Student: A tryptophan sits in a loop at this site on the DUF4839 domain-containing protein from Streptococcus suis, and I have a 76-residue minibinder aimed at that surface.

The target sequence is MTPDNPDFTYILSNPDEAKAKEFFEKYKGVIVEFDGHVAHVMPHGSYDTRFDYLIEGGDWVDENTSNYFGEPMKFENVNFYDLKLVEDTDSVQLGQNLHIKARITGVAKLGQLIFLEPVELRSR

The starting binder is MKTATVKFTINGEEHELTLTYKNPKGVRVLFEESEEGEAMIAIYIYIKEPVYVFFEGSDEEAKELKRKVLEAVRSN

Predicted complex (target, then binder):
Amino acid sequence: MTPDNPDFTYILSNPDEAKAKEFFEKYKGVIVEFDGHVAHVMPHGSYDTRFDYLIEGGDWVDENTSNYFGEPMKFENVNFYDLKLVEDTDSVQLGQNLHIKARITGVAKLGQLIFLEPVELRSR
Amino acid sequence: MKTATVKFTINGEEHELTLTYKNPKGVRVLFEESEEGEAMIAIYIYIKEPVYVFFEGSDEEAKELKRKVLEAVRSN
């Protein structure tokens, strides 16, 4: 599915604990597919091999601008193999445009952040 | 560079945060949790490491801080 339906639009736009819980109960494990970009990269904990990736919809503009696609999504605590890179894609870096297939694994308690697990990522 | 000062409360006590940024669209404010499950506000300014505010306060205080930050950076 694509993340442009009303449920996604609402939860990404509004801080709402009850709706966040309803959203996750409805969509946990559902696969989303969209074009996005890597907005931020940070090590997860003390290991060099695991990172958190902030993902925004649409194309990368520059380091000072988020795209107007709503609040971001996140790959949390993933290593290189967890990224599920396909075709000639050999890395995921800040500012990279990606075609993303990922599974919904969580929603922040107050909403406005959806956690994803990569299923298939390719550079675009 | 622009500067915004945000006053907010945690458990009813006043706090202040000053942010320096170039473009308000480069400022993101997210509700996150620590590894121990503690609520946090993460303020992302461009590609830098986030500024974290640990909330041992209410969910309403967290929402208010996010609203105040976004209002402050967008009104400059």

Tutor: Every structure and binding effect we discuss is a computed prediction, not a measurement. Mutations are always in the binder, and each trial is compared with the working design, the best one so far.

Student: Is K25->Y/Y44->F/I47->P/K63->E a neutral change for binding?

Tutor: No, it is predicted to be very detrimental. Originally, loop residue K25 touches the target's T65 and S66, strand residue Y44 lies against its H40 and L54, and helix residue K63 meets its P15 and L110. The backbone of loop residue I47 hydrogen-bonds to target H40, which proline could disrupt. The variant has no reliable pose, though, so I can't single out a cause.

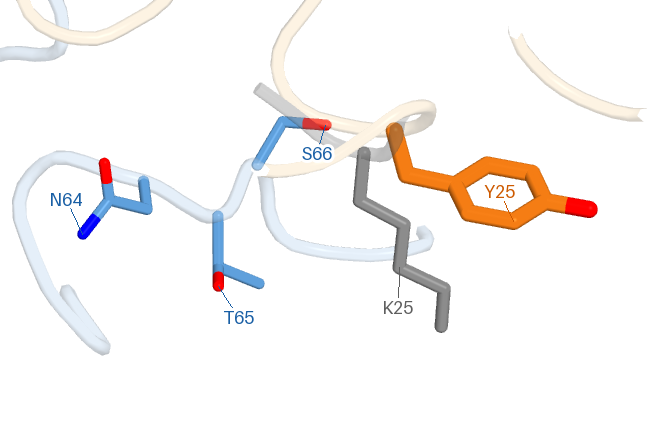
K25->Y overlaid on the earlier pose near target N64, T65 and S66, with the old side chain gray, the new one orange and target residues blue. Dashes in these pictures mark polar contacts in a single prediction; the discussion ignores those that don't recur across predictions.

Student: Should I expect Y46->Q/K66->L to leave binding intact, or change it?

Tutor: Expect a large change for the worse. Loop residue Y46 rests on target N64, while helix residue K66 forms a salt bridge with target E71 and a hydrogen bond with Q112. The variant can't be placed with confidence. Glutamine gives up the ring, and leucine can make neither polar interaction, so either could be responsible.

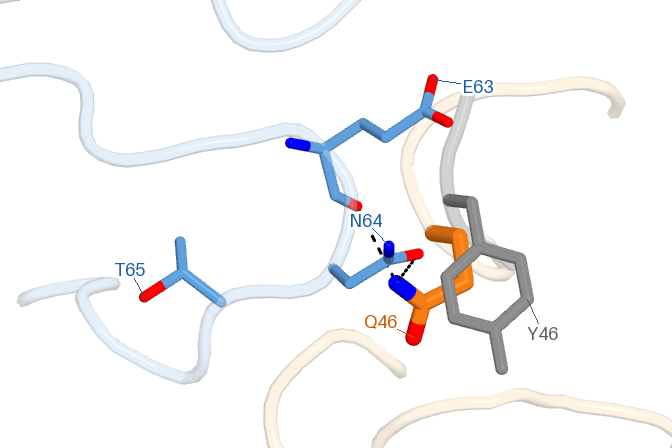
Y46->Q with target E63, N64 and T65.

Student: How would you describe the impact of E33->D/K63->I?

Tutor: Positive, by the prediction. Strand residue E33 only grazes target K109, whereas the shorter aspartate nestles against A108 and K109 and hydrogen-bonds to the K109 backbone. I63 keeps the contact with target P15 but loses L110. A nonpolar side chain may suit that proline, though the two mutations aren't tested separately. Both enter the working design.

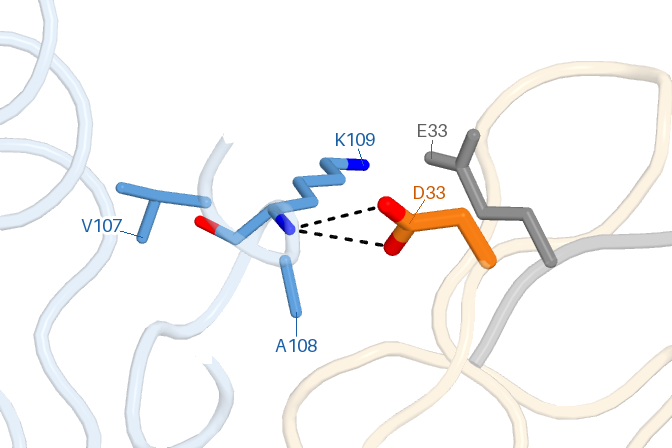
E33->D with target V107, A108 and K109.

Student: Is E13->V something I'd regret ordering?

Tutor: Probably; predicted binding gets worse. Neither glutamate nor valine at this strand position makes lasting contact with the target, so the interface doesn't explain the loss. E13 stays.

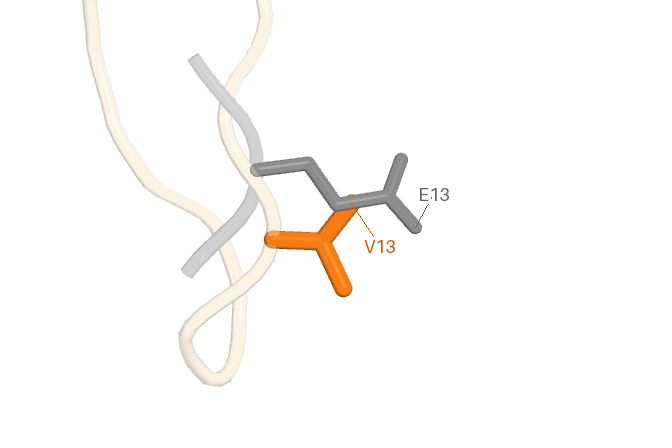
E13->V, with no target residue near enough to draw.

Student: Is G26->R/D33->E/K48->R/E49->L neutral for binding?

Tutor: No, it is predicted to be beneficial. In its loop, G26 offers just a backbone hydrogen bond to target N64. Arginine instead lies against the target's tryptophan, W60, and hydrogen-bonds to S66 and the backbone of D62, E63 and T65. Its flat, donor-rich tip plausibly suits a ring surrounded by carbonyls.

R48 keeps the backbone bond to target H40, L49 puts a nonpolar side chain on target M42 where glutamate was, and binder L30 picks up contact with target L113. Back as glutamate, position 33 loses its hold on target A108 and K109. R26 is the tempting explanation, but the credit belongs to the set, and all of it carries forward.

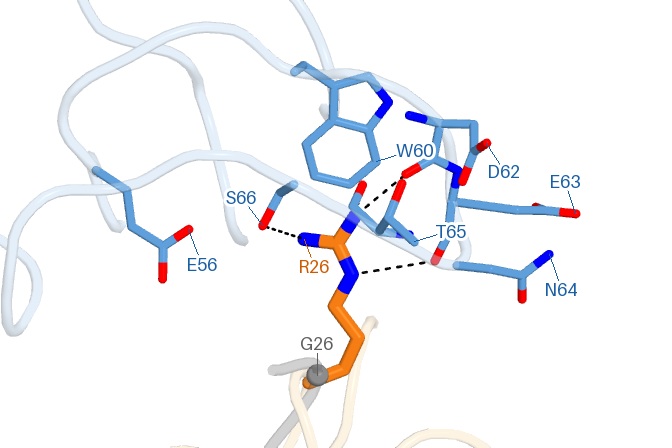
G26->R with the target's E56, W60 and residues D62 through S66.

Student: Would I47->T/R48->P leave binding intact, or change it?

Tutor: Change it for the worse, the prediction says. In this loop, I47 touches target L94 and the R48 backbone bonds to target H40. Neither replacement keeps a steady contact, and binder L49 comes off target M42, although Y44 gains a hydrogen bond to target K74. Threonine is less hydrophobic and proline has no backbone NH, so the loop probably fits less well.

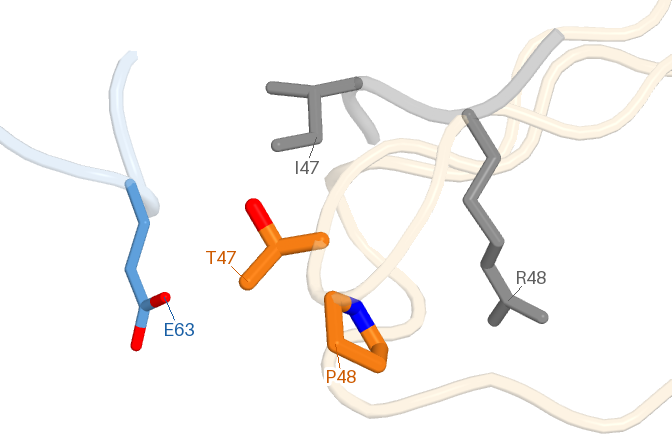
I47->T/R48->P near target E63, with the old binder overlaid on the new pose.

Student: What impact do you expect from E33->D/E38->D?

Tutor: A negative one, most likely. D33 again reaches the backbone of target K109, which E33 only brushes, while strand position 38 has no stable target contact in either form. The contacts don't account for the drop, but they show that an added hydrogen bond doesn't guarantee a better design.

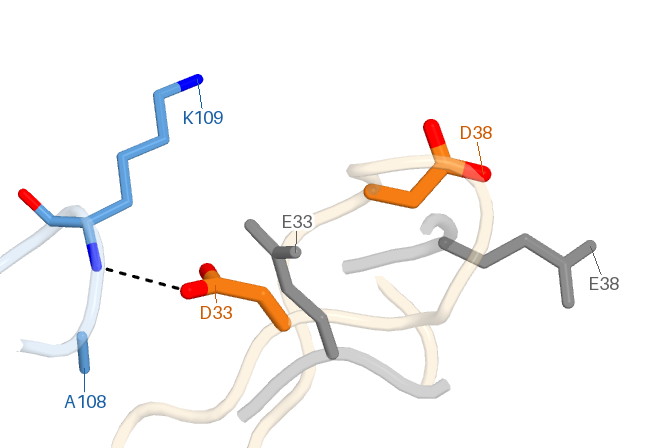
E33->D/E38->D with target A108 and K109.

Student: Would I regret ordering K22->I/L30->Q/Y46->V/L49->S?

Tutor: Probably; predicted binding gets much worse. Loop residue K22 hardly meets target N64, but strand residue L30 sits in the target's hydrophobic patch of L54, P72 and L113. Y46 now lies against target W60 and E63, and L49 against M42. No dependable pose emerges, perhaps because those side chains all become smaller or more polar at once.

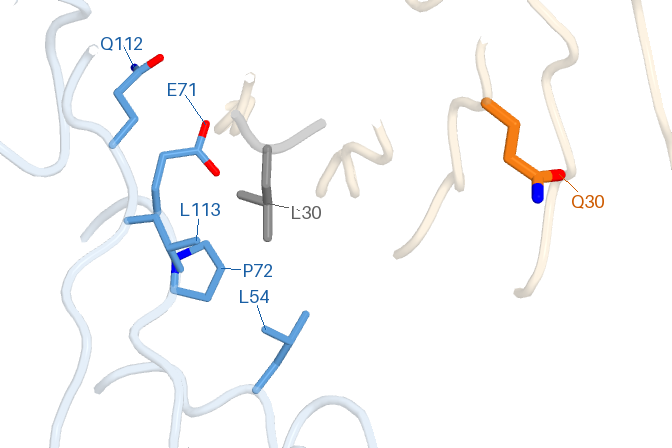
L30->Q overlaid on the earlier pose, with target L54, E71, P72, Q112 and L113.

Student: Is I45->R a neutral change?

Tutor: No, the predicted effect is beneficial. Neither residue at this strand position holds a contact with the target, yet the neighbouring Y46 gains a backbone hydrogen bond to target H40 and contact with L94. As the only mutation, R45 earns the credit, and I infer that it works indirectly by settling the adjacent loop. It joins the working design.

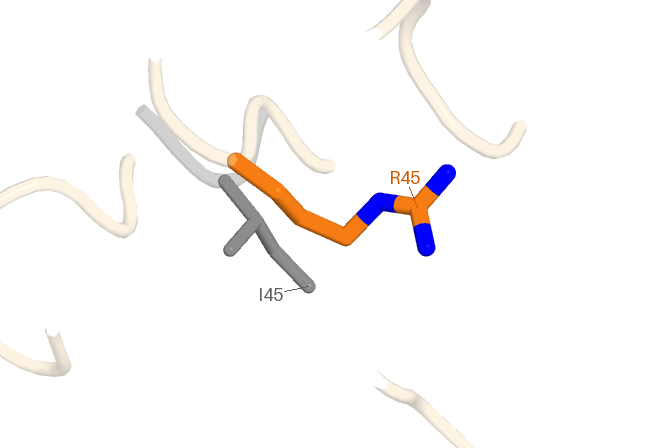
I45->R, with no target residue within drawing range.

Student: Should I expect E32->M/Y44->W/P50->Q/K66->Q to preserve binding, or change it?

Tutor: Expect it to get far worse. Strand residue E32 pairs with target K74 and touches L113, while methionine scarcely reaches either. W44 still covers target H40 and L54 but loses tyrosine's hydrogen bond to K74. Q50 gives up the loop proline's contacts with target H40 and M42, and Q66 keeps the bond to target Q112 without the E71 salt bridge.

Binder N23 and Y46 also rearrange, with Y46 leaving target W60 and bonding to E63. Losing the partners of the target's K74 and E71 is a plausible cause, though not an isolated one.

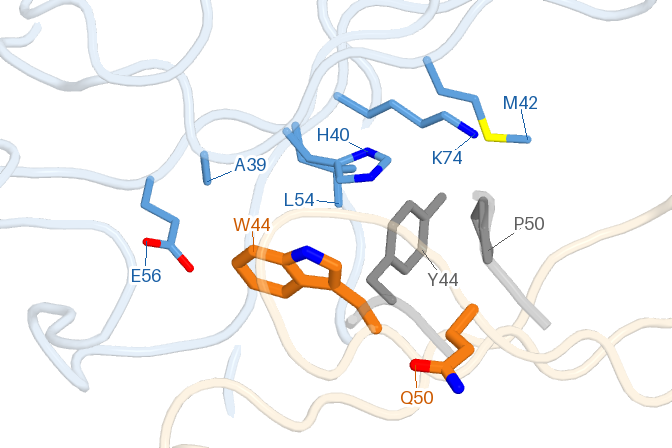
Y44->W/P50->Q with target A39, H40, M42, L54, E56 and K74.

Student: How would you describe the effect of L30->T/E32->P/E33->D/Y46->H?

Tutor: Strongly negative, in the prediction, and the pose becomes uncertain. Threonine offers the target's hydrophobic patch less than L30 does. Proline removes the salt bridge from E32 to target K74 and may distort the strand. Histidine is a smaller ring than Y46, which spans target W60, E63 and L94. D33 has appeared in both a gain and a loss, so I can say little about it.

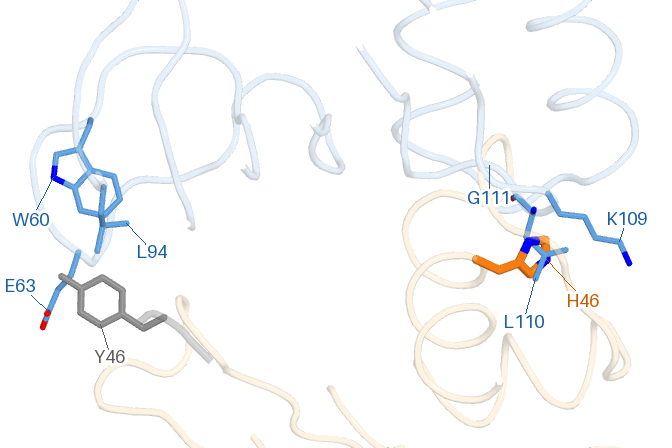
Y46->H overlaid on the earlier pose, with target residues including W60, E63 and L94.

Student: Is R26->K/F31->L/Y46->L/Y52->D an order I'd regret?

Tutor: Probably; binding is predicted to fall sharply, with no trustworthy pose. In the working design, R26 forms a salt bridge with target E56, rests on W60 and E63, and bonds to the T65 backbone. Lysine keeps the charge without the flat tip. Leucines replace the rings of strand residue F31, on target L110, and of Y46. Strand residue Y52 only skims target M42. Lost flat surfaces may matter, but the effects are entangled.

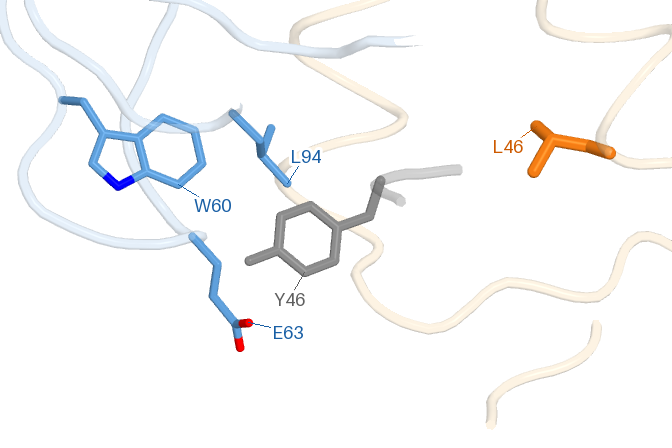
Y46->L overlaid on the earlier pose, with target W60, E63 and L94.

Student: Is L30->I/Y52->W neutral as far as binding goes?

Tutor: No, it is computed to be highly detrimental. I30 keeps target P72 and L113 but no longer reaches L54. W52 makes fuller contact with target M42 than tyrosine does, while binder Y46 loses target E63. Isoleucine branches closer to the backbone, so the patch may need leucine's shape as well as its hydrophobicity. The bulkier tryptophan could also be to blame.

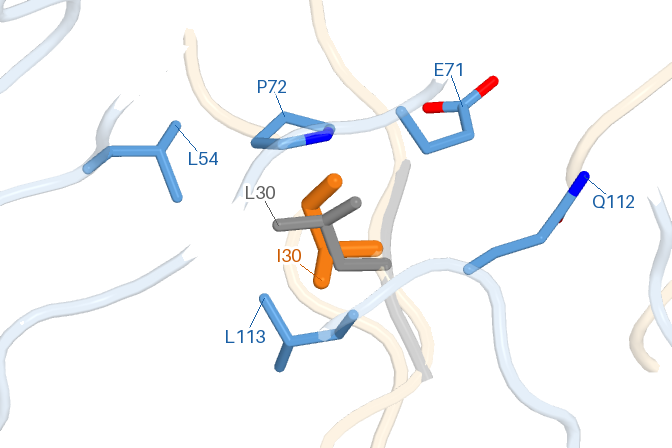
L30->I with target L54, E71, P72, Q112 and L113.

Student: Will V29->E/L30->F leave binding as it is?

Tutor: It is predicted to change greatly, for the worse, leaving no convincing pose. Strand residue V29 is at the fringe of target E71, so glutamate could bring like charges together. Phenylalanine may be too bulky for the place L30 fills among target L54, P72 and L113.

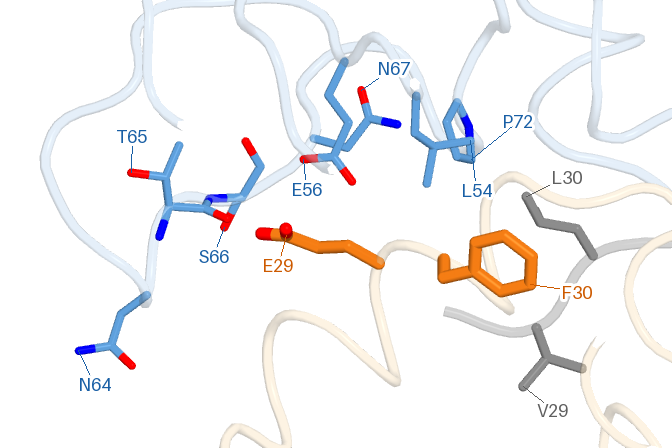
V29->E/L30->F overlaid on the earlier pose, with target residues including L54, E56 and P72.

Student: What is the likely impact of R28->K/L30->Y/E32->M/A62->S?

Tutor: Very negative, most likely, and the model can't settle on a pose. Strand residue R28 pairs with target E56, and lysine keeps that charge with less reach. Tyrosine brings a large ring to the patch under L30, and methionine cannot replace the E32 salt bridge to target K74. Helix residue A62 only brushes target L110. Every replacement of L30 accompanies a large predicted loss, though always alongside other mutations.

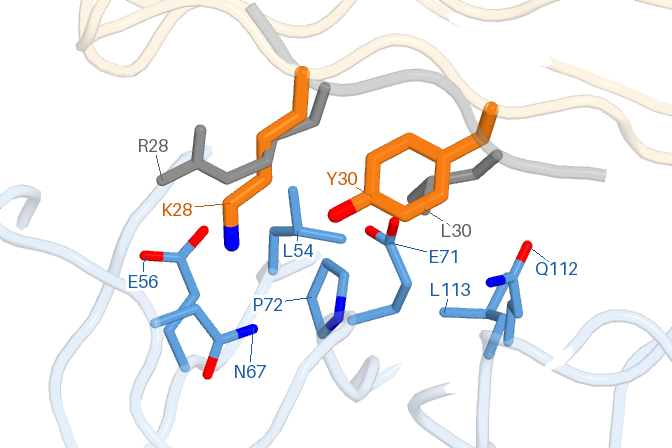
R28->K/L30->Y overlaid on the earlier pose, with target residues including L54, E56, P72 and L113.

Student: Would I regret ordering D59->V?

Tutor: Probably; expected binding gets worse. Helix residue D59 touches target L110 and lies near the like-charged E17. Valine removes that repulsion and keeps L110, and binder E33 even gains a bond to the target's K109 backbone, so the contacts don't explain the loss. Valine's poor fit in helices is one possibility. D59 stays.

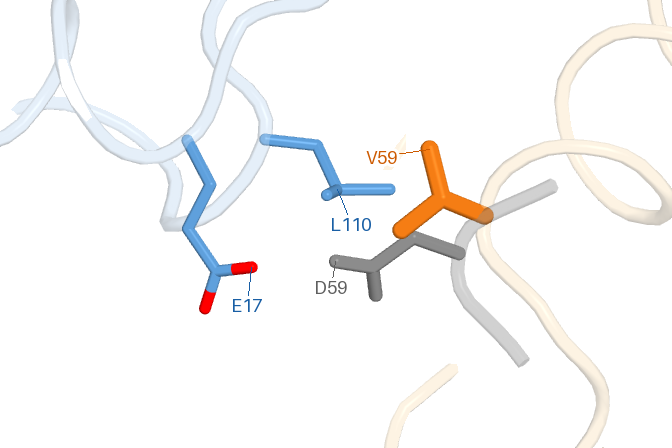
D59->V with target E17 and L110.

Student: Which design comes out best overall?

Tutor: The one carrying G26->R/I45->R/K48->R/E49->L/K63->I. It is predicted to bind far better than the start, with a confidently modelled interface.

Its sequence is MKTATVKFTINGEEHELTLTYKNPKRVRVLFEESEEGEAMIAIYRYIRLPVYVFFEGSDEEAIELKRKVLEAVRSN

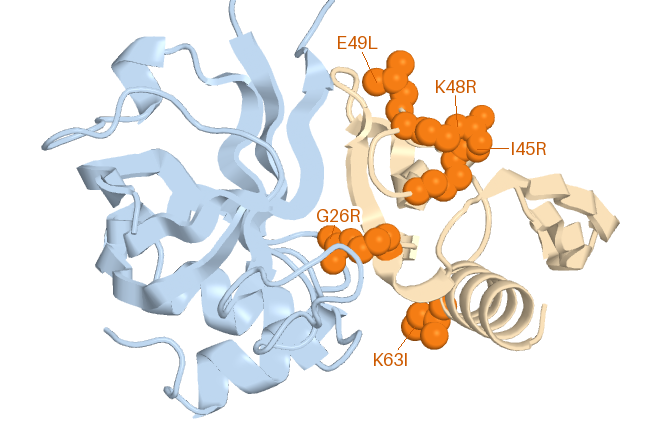
The final complex, with the target pale blue, the binder pale orange and side chains that differ from the start as orange spheres.

Student: So what does this target want from a binder?

Tutor: The predictions favor leucine at binder position 30 for the target's L54, P72 and L113, with aromatic F31 on L110 and Y44 on H40 and L54. They favor arginine at 26 and tyrosine at 46 against target W60. Around these, complementary charges pair binder R26 and R28 with target E56, E32 with K74, and K66 with E71.

The binder loop from 46 to 50 does best with backbone bonds to target H40 and nonpolar side chains on L94 and M42, apparently helped by R45. Binder I63 supplies a nonpolar partner for target P15.

Most of these preferences come from grouped mutations, so they are inferences. The predictions argue against reshaping L30, replacing the ring at 46, putting proline at 47 or 48, and neutralizing the salt bridges. They also disfavor valine at 13 or 59, even where the contacts make it look harmless.